# Designing a nanobody against ribosomal protein mL53

The target is the large ribosomal subunit protein mL53 from Bathycoccaceae, possibly just one domain of it.

Target sequence: MPLRHLKRVRVQFNPLDPRSTAAREFLARVTTAKAAKSNPECAVEPRVRNDAAPPVVAVEFASGARDQFNVHRMTVDDIARRIKTVSDQMAVKQSLAEAGLKLEDLRFDVRGT

Starting nanobody, numbered sequentially rather than by an antibody scheme: QVQLQESGGGLVQPGGSLRLSCAASGSVLRILFMGWYRQAPGKQREQVATITNNGETNYADSVKGRFTISRDNAKNTVYLQMNSLKPEDTAVYYCNAFALLRGGSAADSWGQGTQVTVSS

Structure prediction before any mutation:
């Protein structure tokens, strides 16, 4: 699980909650030596709960943008795909901003770009 | 695998104190959090206290101010100091640990439990 473009990852869940399987697996994947090598500066923070709240993943990107979502109905691959999708969108917005453009200023079909 | 060895349970009078210990061993690269849970007869297992690798603690409301969780990182050991014990604290106390293993997988491990009995 590459951690590029991530500044902080929080994974919170109740260990007794059977809905926490994907959150546990995701926490393991982001704490491996491979993940750490991809971005040693990314802070990974487990948060243990004791209530009935659903498991949550929260991320902060290097841009300062944040995303937080419930993962009780997601697979670990769903979690990873969501984070990558947001990271890719932020990378596009940042590239356009550096060129003085906004995404809405583009008037052509992007499926071939 | 992670092995958890619990100790320190027993029989104590109301108002007394006990200190539980749980040592983790095995093919562990990093323990991400440890904690104590308890189960009384006829009840569901409930959290008592947890501590993360960053030192963040969480307590059940019923034990706040009476119980203290602590960790010795050098020994991969967690402690539960239980003061002002009440009959309702009577339960089997289980140690839990979530750890990253040397093989790159993770383990959610539980001890066998230690009995705490507070006799009124």
């Amino acid at each position: 699980m590459p951690l590029r473009h991530l500044k902080r990852v929080r994974v919170q869940f109740n260990p007794l909650d059977p809905r926490s399987t994907a959150a546990r697996e995701f926490l393991a994947r982001v704490t491996t030596a491979k993940a750490a090598k991809s971005n040693p500066e990314c802070a990974v923070e487990p948060r243990v709960r004791n209530d009935a709240a659903p498991p949550v993943v929260a991320v902060e990107f290097a841009s300062g943008a944040r995303d937080q979502f419930n993962v009780h109905r997601m697979t670990v691959d769903d979690i990873a795909r969501r984070i990558k999708t947001v990271s890719d969108q932020m990378a596009v917005k940042q590239s356009l901003a550096e060129a003085g453009l906004k995404l809405e200023d583009l008037r052509f079909d992007v499926r071939g770009t | 695998q992670v092995q958890l060895q619990e100790s320190g349970g027993g029989l104590v009078q109301p108002g007394g104190s006990l200190r539980l210990s749980c040592a983790a061993s095995g093919s562990v690269l990093r323990i991400l959090f440890m904690g104590w849970y308890r189960q009384a007869p006829g009840k569901q297992r409930e959290q008592v206290a947890t501590i993360t690798n960053n030192g963040e603690t969480n307590y059940a409301d019923s034990v706040k101010g009476r119980f203290t969780i602590s960790r010795d990182n050098a020994k991969n050991t967690v402690y539960l100091q239980m003061n002002s014990l009440k009959p309702e604290d009577t339960a089997v106390y289980y140690c839990n640990a979530f750890a990253l293993l040397r093989g790159g997988s993770a383990a959610d491990s539980w001890g066998q439990g230690t009995q705490v009995t507070v006799s009124s």

Nothing here comes from a lab: the structures are predictions, and each effect is judged by how a computer model rates the interface.

## The binder's CDR3 and CDR2 loops

In the binder's CDR3, Phe98 rests against the target's helical residues Arg24 and Leu27. What does Phe98→Leu do?

Computed binding goes down sharply, and the mutant cannot be placed reliably on the target. Leucine is still hydrophobic, but it probably cannot replace the broad, flat face of the ring. The starting design remains the baseline, the best design so far.

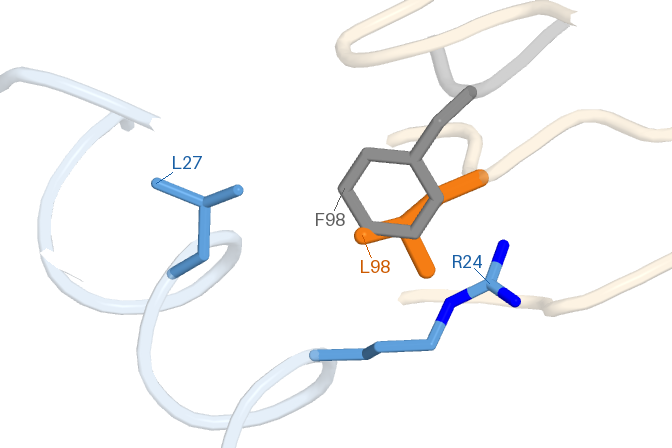
Phe98→Leu beside target Arg24 and Leu27, with the old side chain gray, the new one orange and the target's residues blue. Dashes in these pictures mark polar contacts in a single prediction; the text counts only contacts that most of the models share.

Glu56, in the binder's CDR2, lies against Arg47 on a target strand and forms a salt bridge with it. How does Glu56→Ser fare?

Computed binding goes down, leaving no trustworthy pose to inspect. Serine is short and uncharged, so this design may miss the attraction to arginine. Glu56 stays.

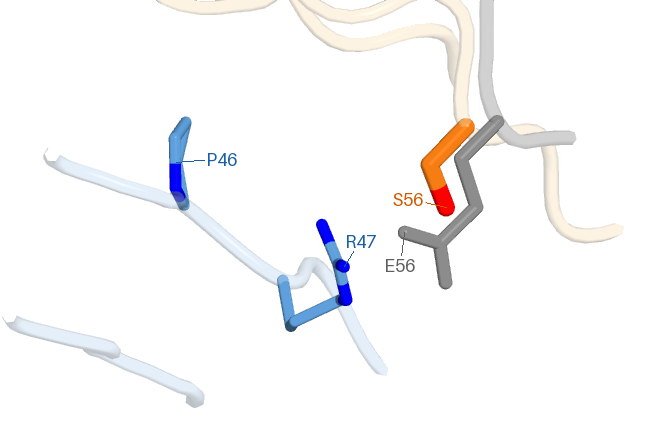
Glu56→Ser near target Pro46 and Arg47.

The binder's Gly104, in CDR3, has no steady contact with the target. What follows from Gly104→Arg?

The mutation sends computed binding far down and is discarded. With no dependable pose, the cause is uncertain. The loop may need glycine's flexibility, or the added positive charge may be unwelcome near the target's Lys34 and Lys37.

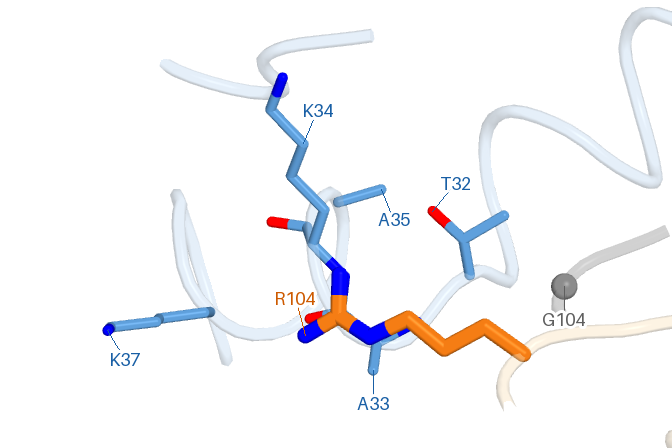
Gly104→Arg overlaid on the baseline's pose, with target Thr32, Ala33, Lys34, Ala35 and Lys37.

Ala99, also in the binder's CDR3, likewise makes no lasting contact. What is the effect of Ala99→Ser?

Computed binding goes up, and this mutant becomes the baseline. Ser99 does not engage the target either, but binder Phe33 now reaches target Leu27, and binder Gln47 trades its hydrogen bond with target Asn50 for one with the backbone of Arg49. The benefit seems indirect, perhaps a change in how the loop settles.

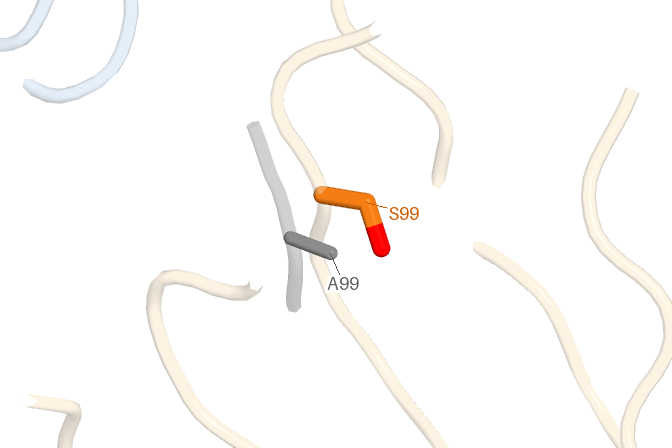
Ala99→Ser, with no target residue close enough to be drawn.

Further along CDR3, the binder's Ala106 just grazes Ala28 on the target helix. With Ser99 in place, how does Ala106→Tyr turn out?

Down goes computed binding, by a wide margin, and no convincing pose emerges. This particular design may struggle to accommodate a large ring, though there are no contacts to confirm that. Ala106 is kept.

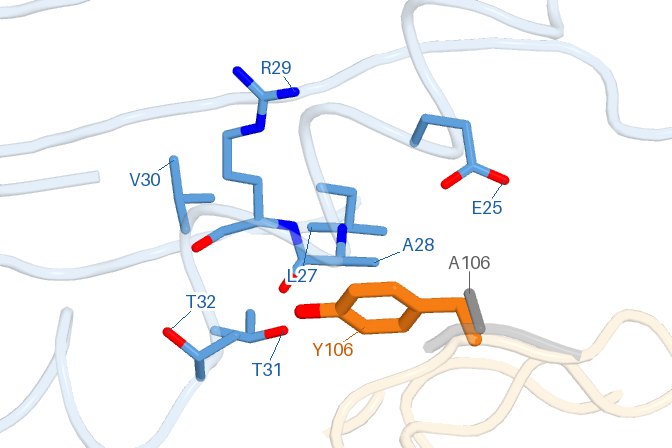
Ala106→Tyr overlaid on the baseline's pose, beside target residues including Glu25, Ala28 and Arg29.

The binder's Glu56 still packs and pairs with target Arg47. What does Glu56→Ser do in the Ser99 baseline?

Computed binding goes down steeply, again without a reliable pose, so the mutation is dropped. At this stage the design appears to depend on the salt bridge.

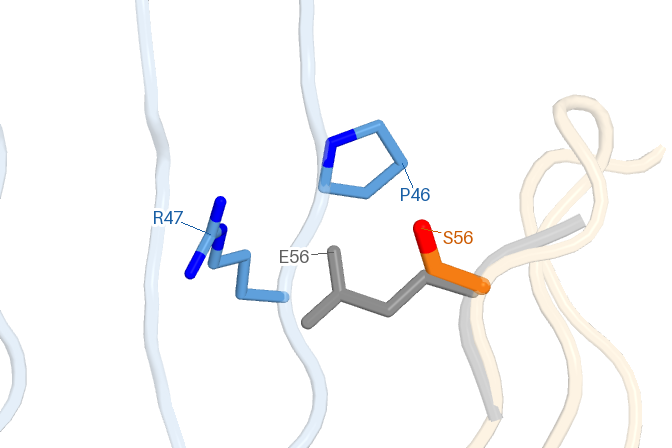
Glu56→Ser overlaid on the baseline's pose, near target Pro46 and Arg47.

Glu56→Asp shortens the same binder side chain by one carbon and keeps its charge. What happens opposite target Arg47?

Computed binding goes up, and Asp56 joins Ser99 in the baseline. Both the packing and the salt bridge with Arg47 persist, so the contacts alone do not explain the gain. A shorter acid may give up less freedom of movement when it pairs.

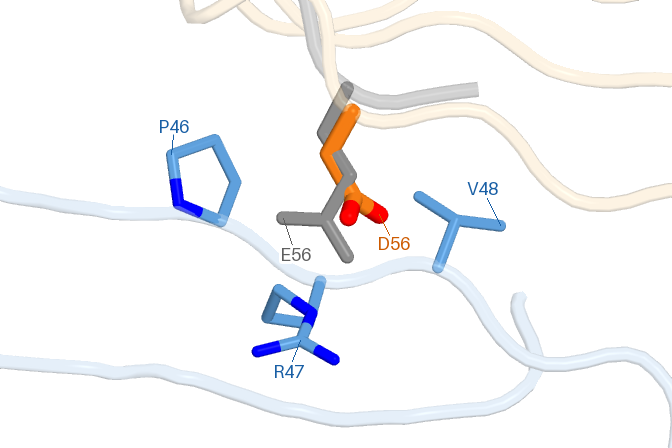
Glu56→Asp with target Pro46, Arg47 and Val48.

## Around the target's hydrophobic patch

Phe33, in the binder's CDR1, sits against a hydrophobic patch made of target Phe13, Pro15, Leu27 and Val48. What comes of Phe33→Tyr?

The mutant moves computed binding up and takes over as the baseline, now carrying Tyr33, Asp56 and Ser99. Tyrosine touches the same residues and shows no new hydrogen bond. Its ring presumably preserves the hydrophobic fit, but why the hydroxyl helps is unclear.

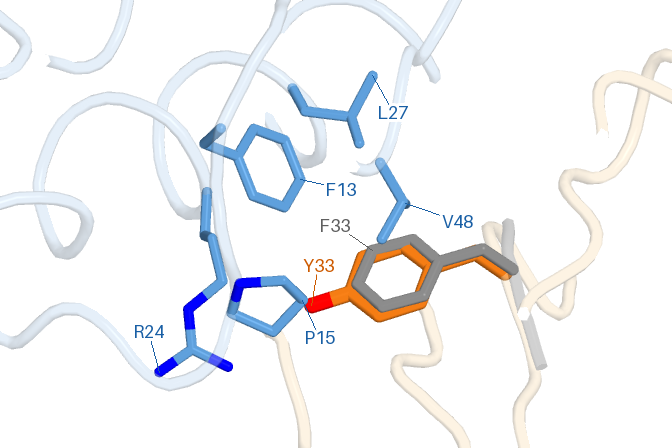
Phe33→Tyr among target Phe13, Pro15, Arg24, Leu27 and Val48.

The binder's Asn53, in CDR2, only brushes target Pro46. How does the design respond to Asn53→Gly?

Computed binding holds about level, and the baseline stands. Glycine makes no steady contact, and binder Tyr33 loses touch with target Leu27. Neither lost contact seems to count for much here.

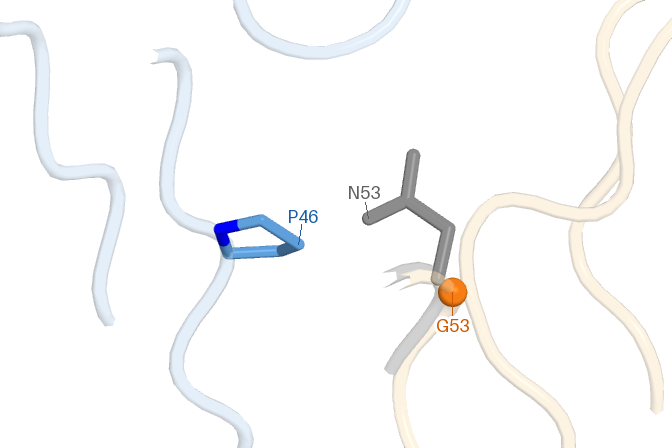
Asn53→Gly near target Pro46.

Leu32, in the binder's CDR1, packs against Leu27 and Thr31 of the target helix. What does the larger side chain of Leu32→Phe bring?

Computed binding goes down, so leucine stays. The ring keeps both contacts and adds target Ala28, while binder Asn53 and Phe98 gain packing on target Pro46 and Leu27, respectively. However, binder Arg30 loses its hydrogen bond to the backbone of target Thr31, Tyr33 leaves target Leu27, and Leu100 leaves target Thr32. The extra bulk probably unsettles its neighbors.

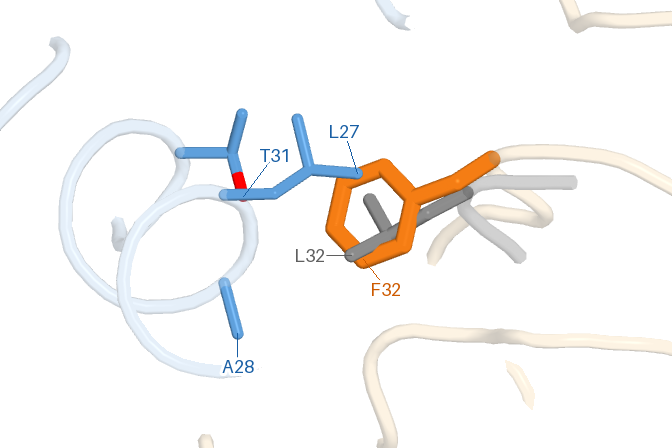
Leu32→Phe against target Leu27, Ala28 and Thr31.

## Facing the target helix

In the present baseline, binder Ala106 lightly touches target Glu25 and Ala28. How does Ala106→Tyr fare now that Tyr33 and Asp56 are present?

This time computed binding barely moves, and the mutation is not adopted. Tyrosine packs on both Glu25 and Ala28, so the ring can fit, though it earns nothing. Its earlier cost apparently depended on the rest of the design.

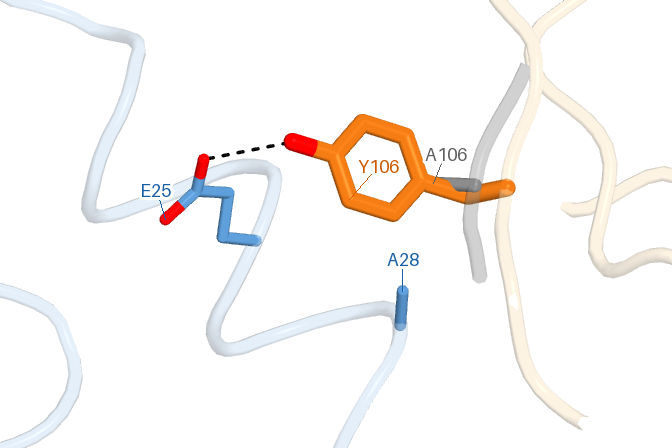
Ala106→Tyr beside target Glu25 and Ala28.

The binder's Phe98 now packs on target Arg24 alone. What does Phe98→Leu do in this setting?

Computed binding again goes far down, and Phe98 is retained. Leucine still touches Arg24; elsewhere, binder Gln47 regains its hydrogen bond to target Asn50 and Tyr33 slips off target Leu27. Touching Arg24 is evidently not enough. An aromatic face can attract arginine's positive charge, which leucine cannot do in the same way.

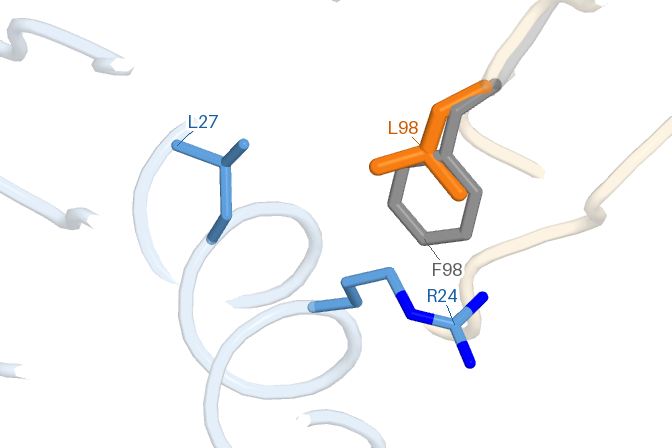
Phe98→Leu with target Arg24 and Leu27.

Ala106→Ser adds a hydroxyl where the binder skims target Glu25 and Ala28. Which way, if any, does the prediction move?

Computed binding is essentially unchanged, and alanine stays. Serine makes only a glancing contact with Ala28. In this baseline, position 106 looks peripheral, accepting a small polar group or a large ring without benefit.

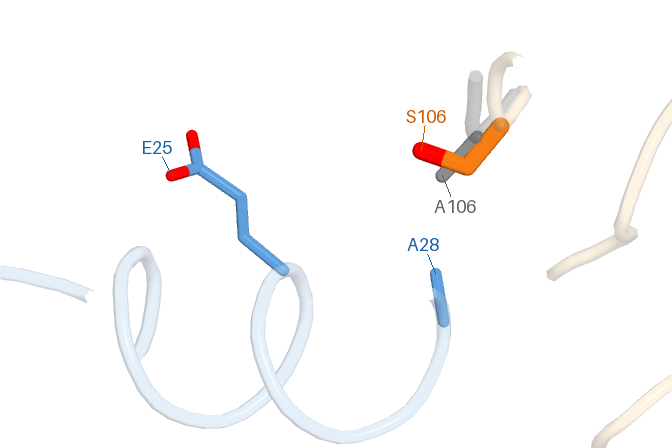
Ala106→Ser near target Glu25 and Ala28.

## Along the target strand

The binder's Asn54, in CDR2, makes faint contact with target Val44, Glu45 and Pro46. What results from Asn54→Gly?

There is no real change in computed binding, nor a new baseline. Glycine has no steady contact with the strand, suggesting that the asparagine contributes little.

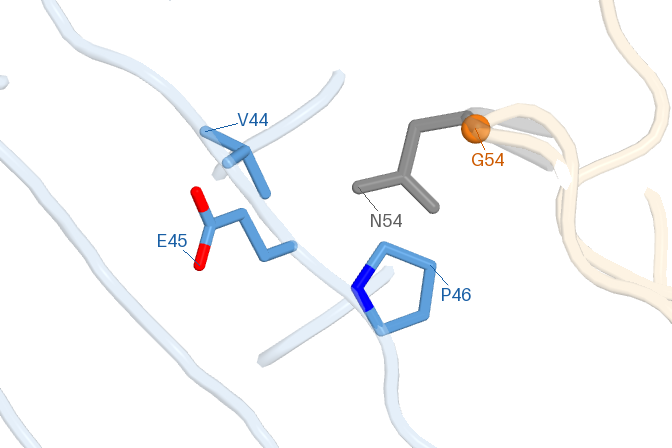
Asn54→Gly alongside target Val44, Glu45 and Pro46.

Nearby in CDR2, binder Thr52 packs on target Pro46. What about Thr52→Arg?

Computed binding goes down heavily, and the mutant, which has no credible pose, is set aside. A long arginine may not fit where compact threonine does, and it would bring positive charge toward target Arg47. Either explanation is tentative.

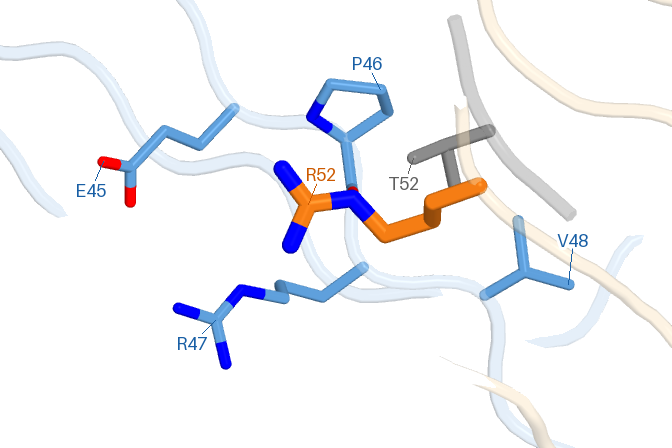
Thr52→Arg near target Glu45, Pro46, Arg47 and Val48.

## Back at the helix

Leu32→Asn puts a polar side chain of similar size where the binder meets target Leu27 and Thr31. How does it compare?

With asparagine, computed binding goes down, and Leu32 remains. The new residue touches Leu27 but not Thr31, on which binder Arg30 now packs. Taken with the phenylalanine mutant, this suggests that the site prefers a hydrophobic side chain of moderate size.

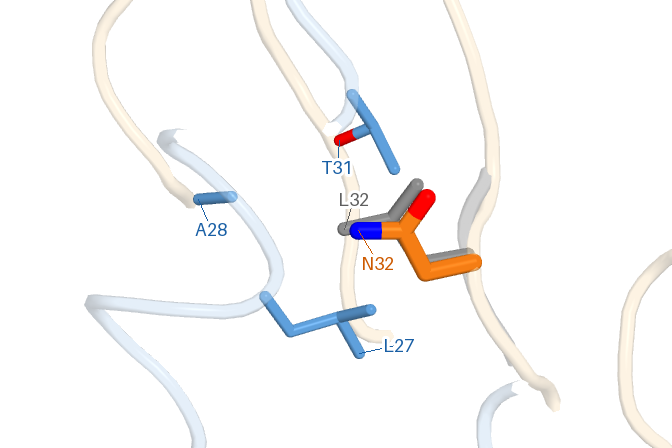
Leu32→Asn with target Leu27, Ala28 and Thr31.

Phe98→Arg replaces the binder's ring beside target Arg24 with a long, charged side chain. What is the outcome?

Computed binding goes a long way down, so the baseline keeps its ring. Arg98 packs on Arg24, bringing like charges together. The pose shifts, and binder Gln47 loses its hydrogen bond to the backbone of target Arg49. Repulsion probably contributes, but since neutral leucine also fares badly, losing the aromatic face is the likely common cause.

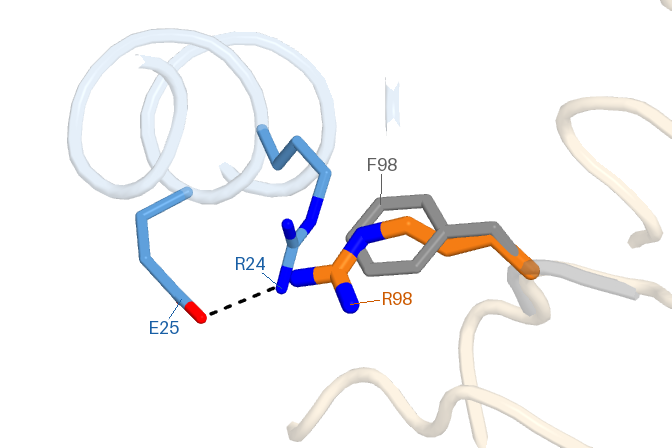
Phe98→Arg beside target Arg24 and Glu25.

## Where the strand runs into a loop

Asn58, in the binder's CDR2, forms a hydrogen bond with Asn50 in a target loop. What does Asn58→Thr change?

Computed binding stays roughly where it is, and Asn58 is kept. Threonine packs on Asn50 and bonds to the backbone of target Val48 instead. One set of contacts seems to make up for the other.

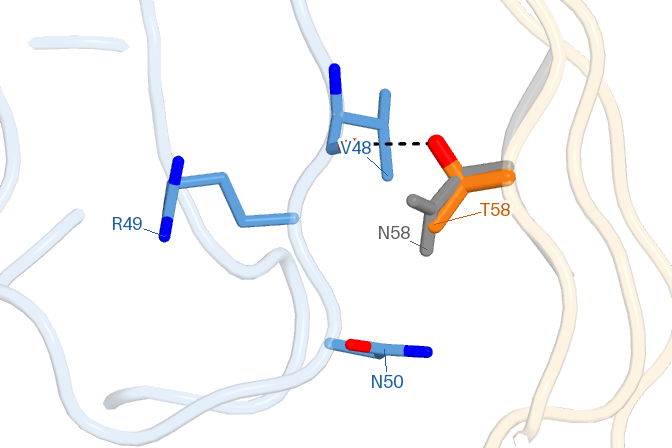
Asn58→Thr with target Val48, Arg49 and Asn50.

The binder's Asp56 packs on target Arg47 and holds the salt bridge. What happens with Asp56→Ser?

Computed binding comes out about the same, and the baseline keeps Asp56. Serine only skims target Pro46 and Arg47, while binder Asn58 gains packing on target Arg49 and Tyr33 loses Leu27. Serine is costly in the earlier designs, so the need for the bridge appears to depend on context. This design, with Tyr33, may be well enough anchored elsewhere.

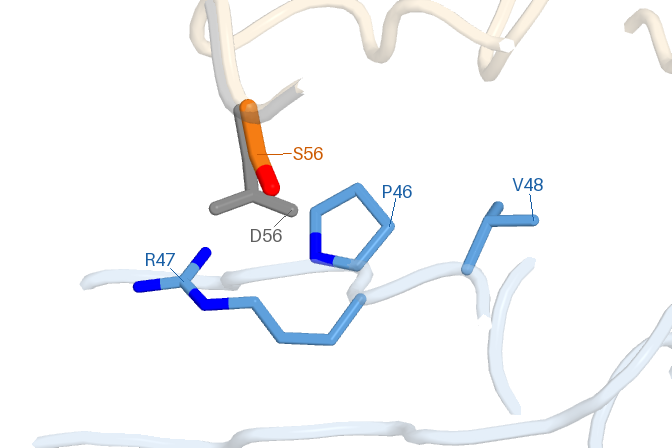
Asp56→Ser near target Pro46, Arg47 and Val48.

## What this target wants from a binder

The best design combines Phe33→Tyr, Glu56→Asp and Ala99→Ser. Its computed binding is far above that of the start, and its interface is predicted with confidence.

Its sequence: QVQLQESGGGLVQPGGSLRLSCAASGSVLRILYMGWYRQAPGKQREQVATITNNGDTNYADSVKGRFTISRDNAKNTVYLQMNSLKPEDTAVYYCNAFSLLRGGSAADSWGQGTQVTVSS

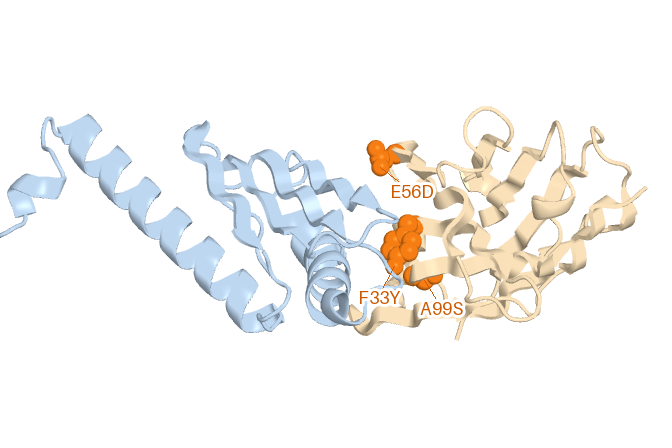
The whole final complex, with the target pale blue, the binder pale orange and the side chains that differ from the start as orange spheres.

The predictions favor aromatic rings at two binder positions: tyrosine at 33, on the target's Phe13, Pro15, Leu27 and Val48, and phenylalanine at 98, against target Arg24. They also favor a medium-sized hydrophobic leucine at 32, facing target Leu27 and Thr31, and compact threonine at 52, on target Pro46. Aspartate is preferred to glutamate at 56, opposite target Arg47, although the best design tolerates serine there. Serine at 99 seems to help indirectly.

Other modelled contacts are never tested by mutation. Binder Tyr37 and Trp110 pack on target Leu16, Thr50 on target Val48, and Leu100 on target Thr32. Binder Asp108 forms a salt bridge with target Arg24, while Arg30, Gln47 and Tyr59 supply hydrogen bonds.

Binder positions 53, 54, 58 and 106 accept the substitutions tried in the best design, with no predicted gain. The predictions argue against removing the ring at 98, putting phenylalanine or asparagine at 32, and introducing arginine at 52, 98 or 104, each of which lies near a positively charged target residue.